User: A loop glutamate on this cyanobacterial acetyltransferase sits against a proline and a histidine of my antibody Fv. How should I judge replacements across this interface?

Target: MYKIIKEVFKSRLERWFKSYIETYIEQYIKQYMFEGEFDEQIKNVILNHHLVYGDPQRLRLSKSCIVNNALFNLSSGNIYIGEDVFFGHNVSLITGTHDYNKLGKERMYDFPTEGNDILIEEGVWIASNVTVIGPCKIGKHSVVAAGAVVKDDVPSYHVVAGIPAKTIKEISTR

Starting Fv: VH: QVQLVQSGAEVKKPGASVKVSCKAFGYTLSKQPVHWVRQAPGQGLEWVGWINWRFGITNYAQKFQGRVTMTRDTSISTAYMELSRLRSDDTAVYYCARKDDKDSQRIIWGQGTMVTVSS VL: DIQMTQSPSSVSASVGDRVTIACRASESVDHFLNWYQQRPGKAPQLLIYAAEFLLSGVPSRFSGSGSGTDFTLTINSLQPEDFATYYCQQYARSRPTFGGGTKLEIK

This is the structural model for those sequences.
């Protein structure tokens, strides 16, 4: 009699603790992972955090620039981003290259570590999904239209578009 | 062929400044930075800094921050290194160097400039 | 900055000998290592780039090997013109650095 009552009571108590713990854990996970700040942190990283490949000391970002989730490939040069520059999303600035006249291991392992610098001067707007290939200077207050591939210098106060990017308009200051 | 020709030897007193020039002859278009390397008598090679030829942007070794200034004049194909507040341990041969634009395996060195700092 | 350590600091050897010079980086420089030869009163001359590739005109008795942090320069069958100081230099970072040098002297 006593032994049976004790086992029933113990079993009920164990089920109650298990249910309580499972409910609490489930509520905590829901609130933290899917309905709270964790989801916003992941979105922020995906949309607003840039990626660096190569030596980070080769990247010089001005304090007022907005680069979002840009990729900075620094393997063959430095990248300099001026004041009041802003990017759309998924912009790639690529210094990296290999010598296509070399074969095998030499092509893979021997590539220039300098010379393909990219300079983005003040006030430039680079729209989403643009690729810039060094060496390249984009002159002050110019605009690079979405999806363009820039492989040559862009004069100041110009709008460029296309693959490869070409001037489509000059920006009037008046 | 590209050649780098440096200015002549200098004798300076402590506290003075020196400006060494490095002029390129031959092919004048360059994507490559100009490096400055020094060598004290009987000592090893020491990197001082570089200047980006296209943009004029510089990078200096930490040891020389605040004392060295590198400039270039693209119109006469000349790079400059100025070292201020000279000390006796700045006595060295100063070299300019850069990679060849057409053959990235080739490094072109100036002949060196002896800078002597003595009282 | 990456510190480059060379050993030995000097070597005495005879014509015909084989000499090996070591260079160690304080952190990985992948394959981005140069070897220079410097004769007295002259600017350094590049011998080997990317750790293992000889410049055109460099005698085949010179060879380089290694990657990451440990590198070697080997000179087989020394010639009179090989007596000089040898430097390693990394170019993997924005601030290149040299090893301390190895002076190769005739015995």

Advisor: Compare each with the reference, the best design so far. All structures and outcomes here are computed, not measured. That glutamate is Glu114. Target residues have no prefix, while H: and L: mark the antibody's heavy and light chains, each numbered sequentially.

User: L:Phe53 rests on Glu106 and L:Tyr91 on Thr113. Would L:F53Y with L:Y91F disrupt binding?

Advisor: Yes, predicted binding weakens. The replacements only add one hydroxyl and remove another, but no reliable pose emerges to show which matters.

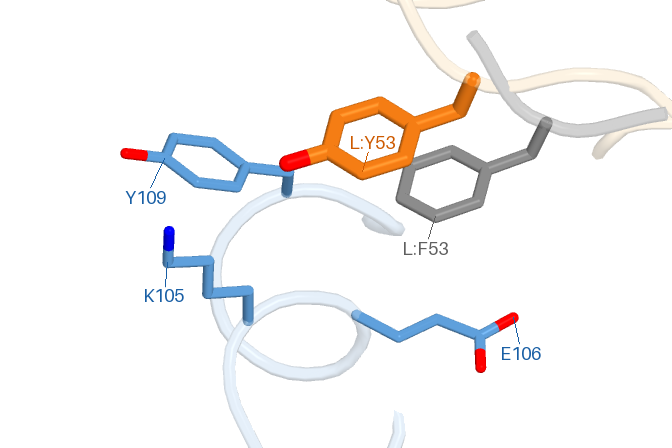
L:F53Y beside Lys105, Glu106 and Tyr109, with the old side chain gray, the new one orange and target residues blue. Here and below, any dashes link polar atoms that lie close in one sampled model; a bond that most other predictions lack is treated as absent in the text.

User: L:Arg93 lies against Asp55. Is L:R93N a gain, a loss or neutral?

Advisor: A predicted loss. The variant's placement is uncertain, so contacts cannot explain it.

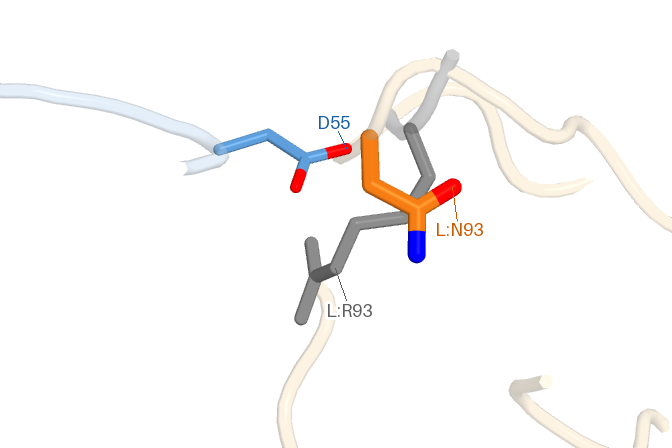
L:R93N beside Asp55.

User: H:Phe55 covers Asp117, Leu119 and Lys137, and L:His31 meets Tyr109. Does H:F55K with L:H31L make a better binder than the reference?

Advisor: No, it is predicted to be far poorer, with no dependable pose. Lysine may be ill suited beside Leu119 and the positive Lys137, though either replacement could be responsible.

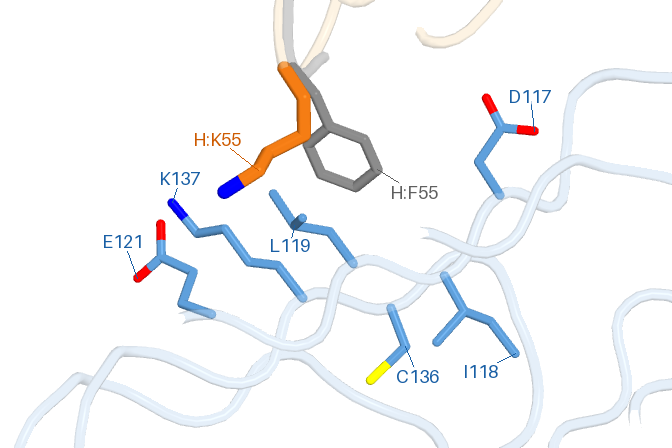
H:F55K overlaid on the reference pose, near Asp117, Leu119 and Lys137.

User: H:Asn52 hydrogen-bonds to Asp117, and H:Asn59 grazes Arg60. Does affinity rise or fall with H:N52D and H:N59T, plus L:F53N and L:Y91Q at the Glu106 and Thr113 contacts?

Advisor: Computed affinity falls sharply, and the pose is unresolved. Putting an acid beside Asp117 and removing two aromatic rings could both contribute.

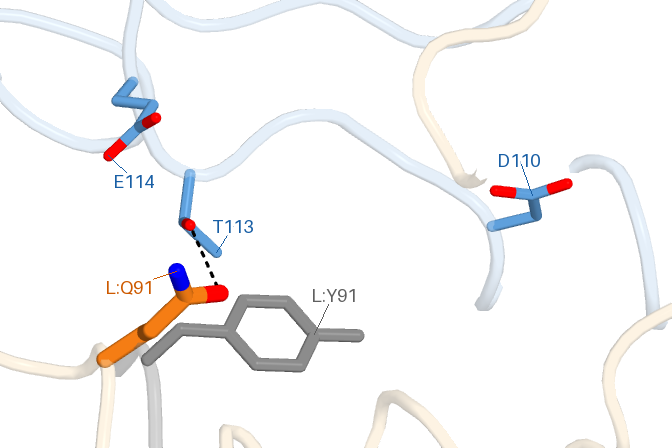
L:Y91Q with Asp110, Thr113 and Glu114.

User: H:Lys31 just reaches Gly115, and H:Gln105 brushes Lys102. Would H:K31R with H:Q105R disrupt binding?

Advisor: No, modelled binding looks undisturbed. H:Arg31 meets Pro135 and L:Phe53 picks up Lys105, but H:Arg105 sits near the like-charged Lys102, perhaps offsetting them. The start remains the reference.

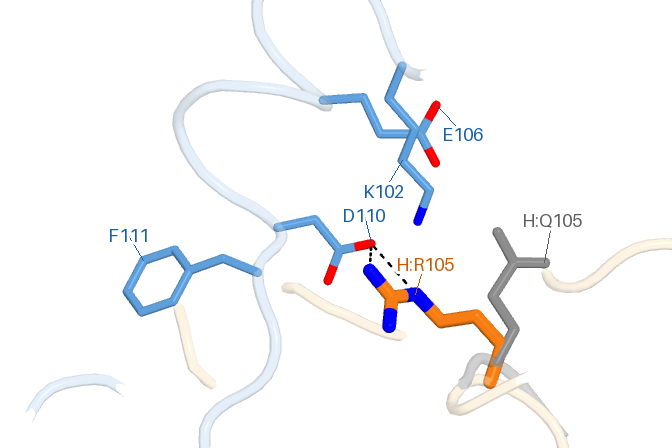
H:Q105R with Lys102, Glu106 and Asp110.

User: H:Gln32 skims Glu114. How would you label H:Q32H combined with H:K31R, H:Q105L and, on the Leu119 patch, H:F55M?

Advisor: A large predicted loss. Removing the ring at H:55 is a plausible cause, but four replacements and no trustworthy structure leave that open.

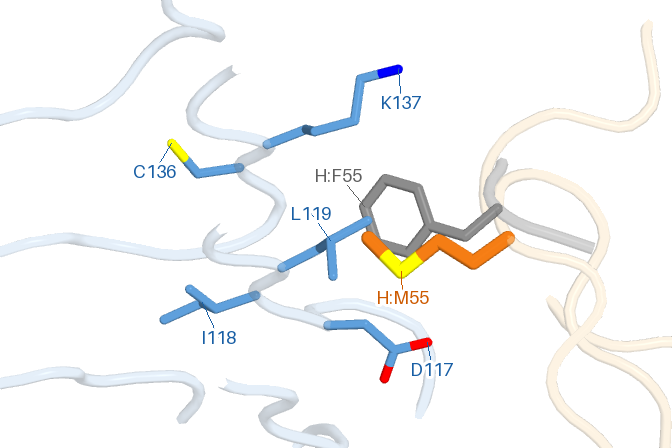
H:F55M with Asp117, Leu119 and Lys137.

User: L:Ser94 hydrogen-bonds to Asp55 through its backbone. Does L:S94V, paired with H:Q32Y beside Glu114, beat the reference?

Advisor: Yes, it is predicted to bind far better and becomes the reference. H:Tyr32 lies against Glu114 and Gly115, while L:Val94 keeps the backbone bond and adds packing against Gln57 and Arg58. H:Lys31 now engages Gly115 and Asn116, and L:Glu52 forms a salt bridge with Lys105. Fuller packing at either site may explain the gain.

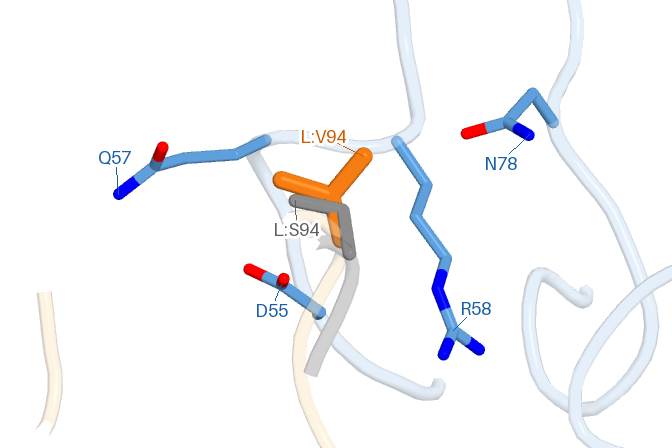
L:S94V with Asp55, Gln57 and Arg58.

User: H:Lys99 hardly contacts Glu114. Tell me whether H:K99H gains or loses affinity.

Advisor: It gains predicted affinity and is carried forward. The histidine nestles against Pro112 and Glu114, suggesting that a compact ring fits this loop better than a flexible positive chain. H:Tyr32 also reaches Pro112 and H:Arg54 reaches Pro135, although L:Arg95 loses a hydrogen bond to Gln57.

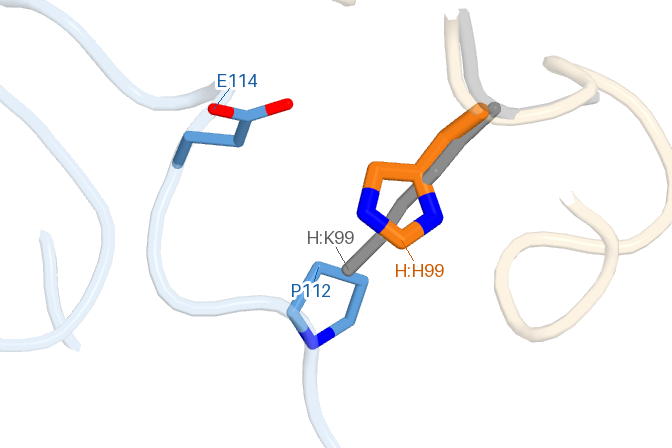
H:K99H with Pro112 and Glu114.

User: H:Pro33 touches Glu114, H:Phe55 the Leu119 patch, L:Phe32 Phe111 and Thr113, and L:Phe53 the helix around Glu106. Would H:P33R, H:F55H, L:F32Y and L:F53Y together disrupt binding?

Advisor: Yes, severely in the prediction, which finds no convincing pose. Four nonpolar contact residues become more polar at once, which may spoil their packing.

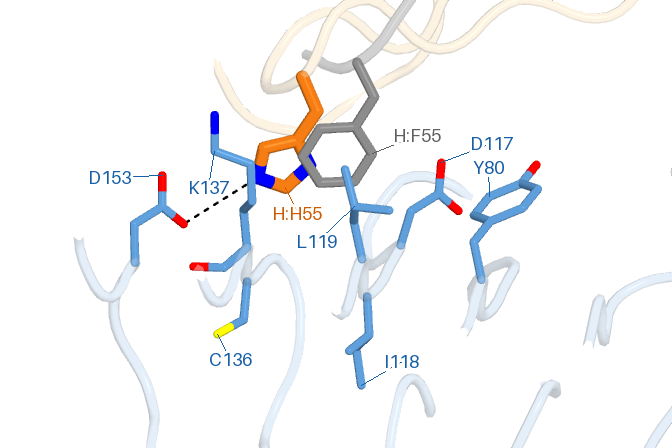
H:F55H with Tyr80, Asp117, Leu119 and Lys137.

User: L:Ala92 bonds to Arg58 through its backbone, and L:Val94 leans on Gln57 and Arg58. Are L:A92W and L:V94E, together with the ring removals H:F55M and L:F32S, a gain, a loss or neutral?

Advisor: A large computed loss. L:Ser32 scarcely reaches Phe111, L:Trp92 finds no stable contact, and L:Glu94 gives up Gln57. H:Met55 adds Tyr80 but loses Ile118 and Lys137. Thinner packing probably outweighs a new salt bridge from L:Arg93 to Asp55.

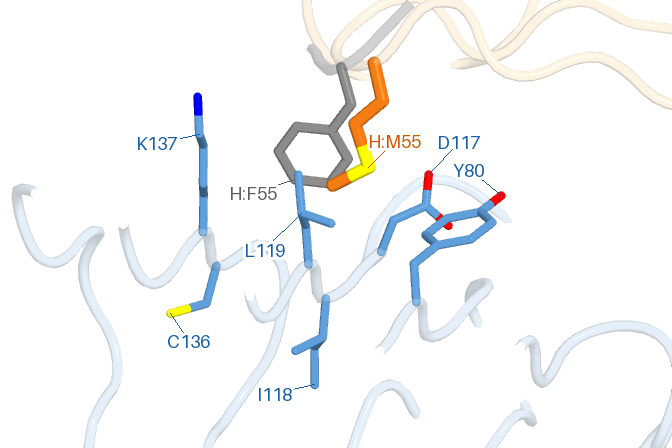
H:F55M with Tyr80, Ile118, Leu119 and Lys137.

User: Is H:P33N with L:V94Q, changing the contacts at Glu114 and at Gln57 and Arg58, better than the reference?

Advisor: No, it is expected to bind far worse. H:Asn33 adds a backbone hydrogen bond to Glu114, and L:Gln94 bonds to the backbone of Gln57. However, H:Lys31 loses Asn116, and H:Tyr32 and H:His99 leave Pro112. The new bonds may not repay the loss of proline's rigidity or valine's compact nonpolar shape.

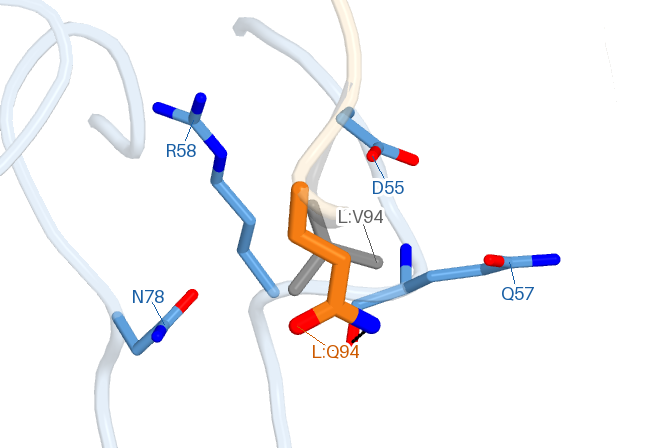
L:V94Q with Asp55, Gln57 and Arg58.

User: H:Ser104 sits against Pro112. Does H:S104Y gain or lose affinity?

Advisor: Neither; predicted affinity is about the same, and the reference stands. The tyrosine spans Asp110, Phe111 and Pro112 and hydrogen-bonds to Asp110. H:Tyr32 and H:His99 lose Pro112, so it may simply trade contacts.

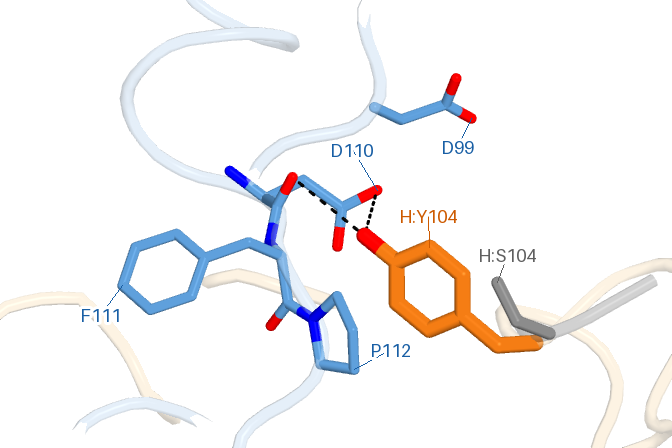
H:S104Y with Asp99, Asp110, Phe111 and Pro112.

User: H:Gln105 now hydrogen-bonds to Asp110. Would H:Q105R alone disrupt binding?

Advisor: No, computed binding holds about level, and the replacement is not kept. Arginine forms a salt bridge with Asp110, perhaps cancelled by nearby Lys102 and by H:His99 and H:Ser104 slipping off Pro112.

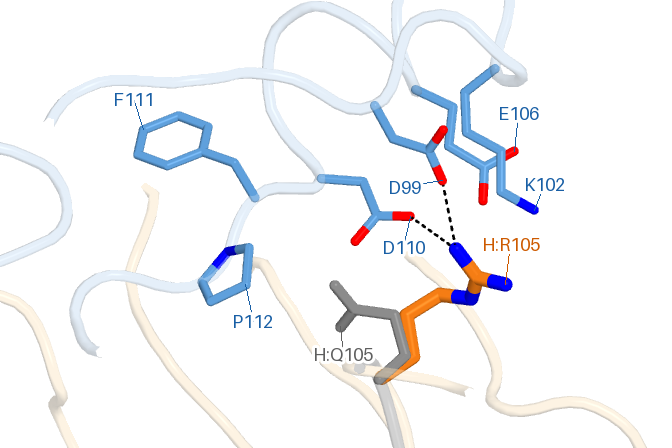
H:Q105R with Lys102, Asp110 and Pro112.

User: L:Tyr49 contacts Glu106 and Asp110, L:Arg93 Asp55 and Arg58, H:Phe55 the Leu119 patch, and H:Ser104 Pro112. Label a round of H:F55W, H:S104Y, L:Y49R and L:R93H as gain, loss or neutral.

Advisor: A predicted gain, and all four are kept. H:Trp55 extends its patch to Cys136, and H:Tyr104 covers Asp99 and Asp110 through Pro112. L:Arg49 forms a salt bridge with Asp110 and bonds to the backbone of Phe111, while L:His93 stays on Asp55. H:Arg54 loses its salt bridge to Asp153, and H:His99 loses Pro112. Broader rings and charge pairing may both help, but no single replacement can be credited, and H:S104Y alone is neutral.

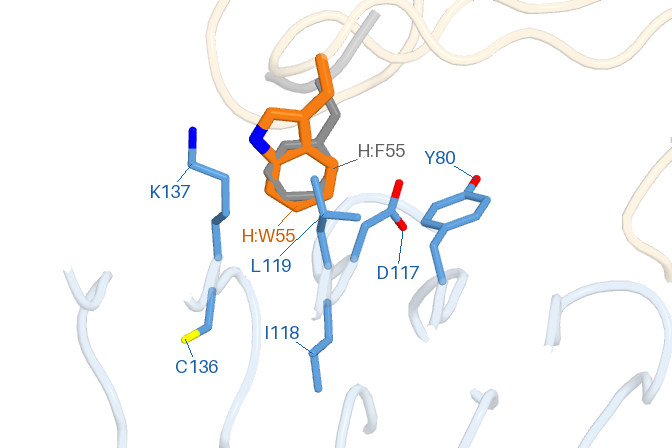
H:F55W with Asp117, Leu119, Cys136 and Lys137.

User: Which design is best overall, and what does this target want?

Advisor: The one carrying H:Q32Y, H:F55W, H:K99H, H:S104Y, L:Y49R, L:R93H and L:S94V. Its interface is confidently modelled, and it is predicted to bind far better than the start.

Final Fv: VH: QVQLVQSGAEVKKPGASVKVSCKAFGYTLSKYPVHWVRQAPGQGLEWVGWINWRWGITNYAQKFQGRVTMTRDTSISTAYMELSRLRSDDTAVYYCARHDDKDYQRIIWGQGTMVTVSS VL: DIQMTQSPSSVSASVGDRVTIACRASESVDHFLNWYQQRPGKAPQLLIRAAEFLLSGVPSRFSGSGSGTDFTLTINSLQPEDFATYYCQQYAHVRPTFGGGTKLEIK

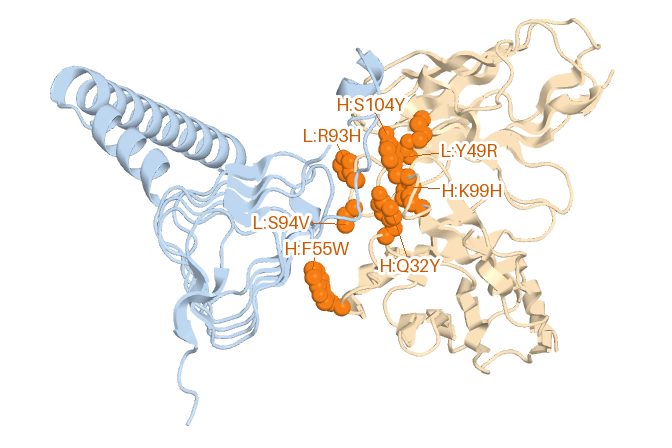
The final complex, with the target pale blue, the binder pale orange and side chains that differ from the start as orange spheres.

The predictions favor rings along the loop from Asp110 to Gly115: H:Tyr32, H:Pro33, H:His35 and H:His99 around Glu114, with L:Phe32 and L:Tyr91 by Phe111 and Thr113. They also favor a large aromatic at H:55 over Leu119, a compact nonpolar residue at L:94, phenylalanine at L:53 against the helix, and a positive L:49 facing Asp110. Only the gain from H:His99 is isolated; the other preferences are inferred from combined replacements or retained contacts.

They disfavor asparagine at L:93 and combinations that strip away aromatic contacts or put lysine, methionine or histidine at H:55, glutamate or glutamine at L:94, or polar residues at H:33. An extra hydrogen bond or salt bridge seems to offer little when it displaces existing packing or brings like charges together.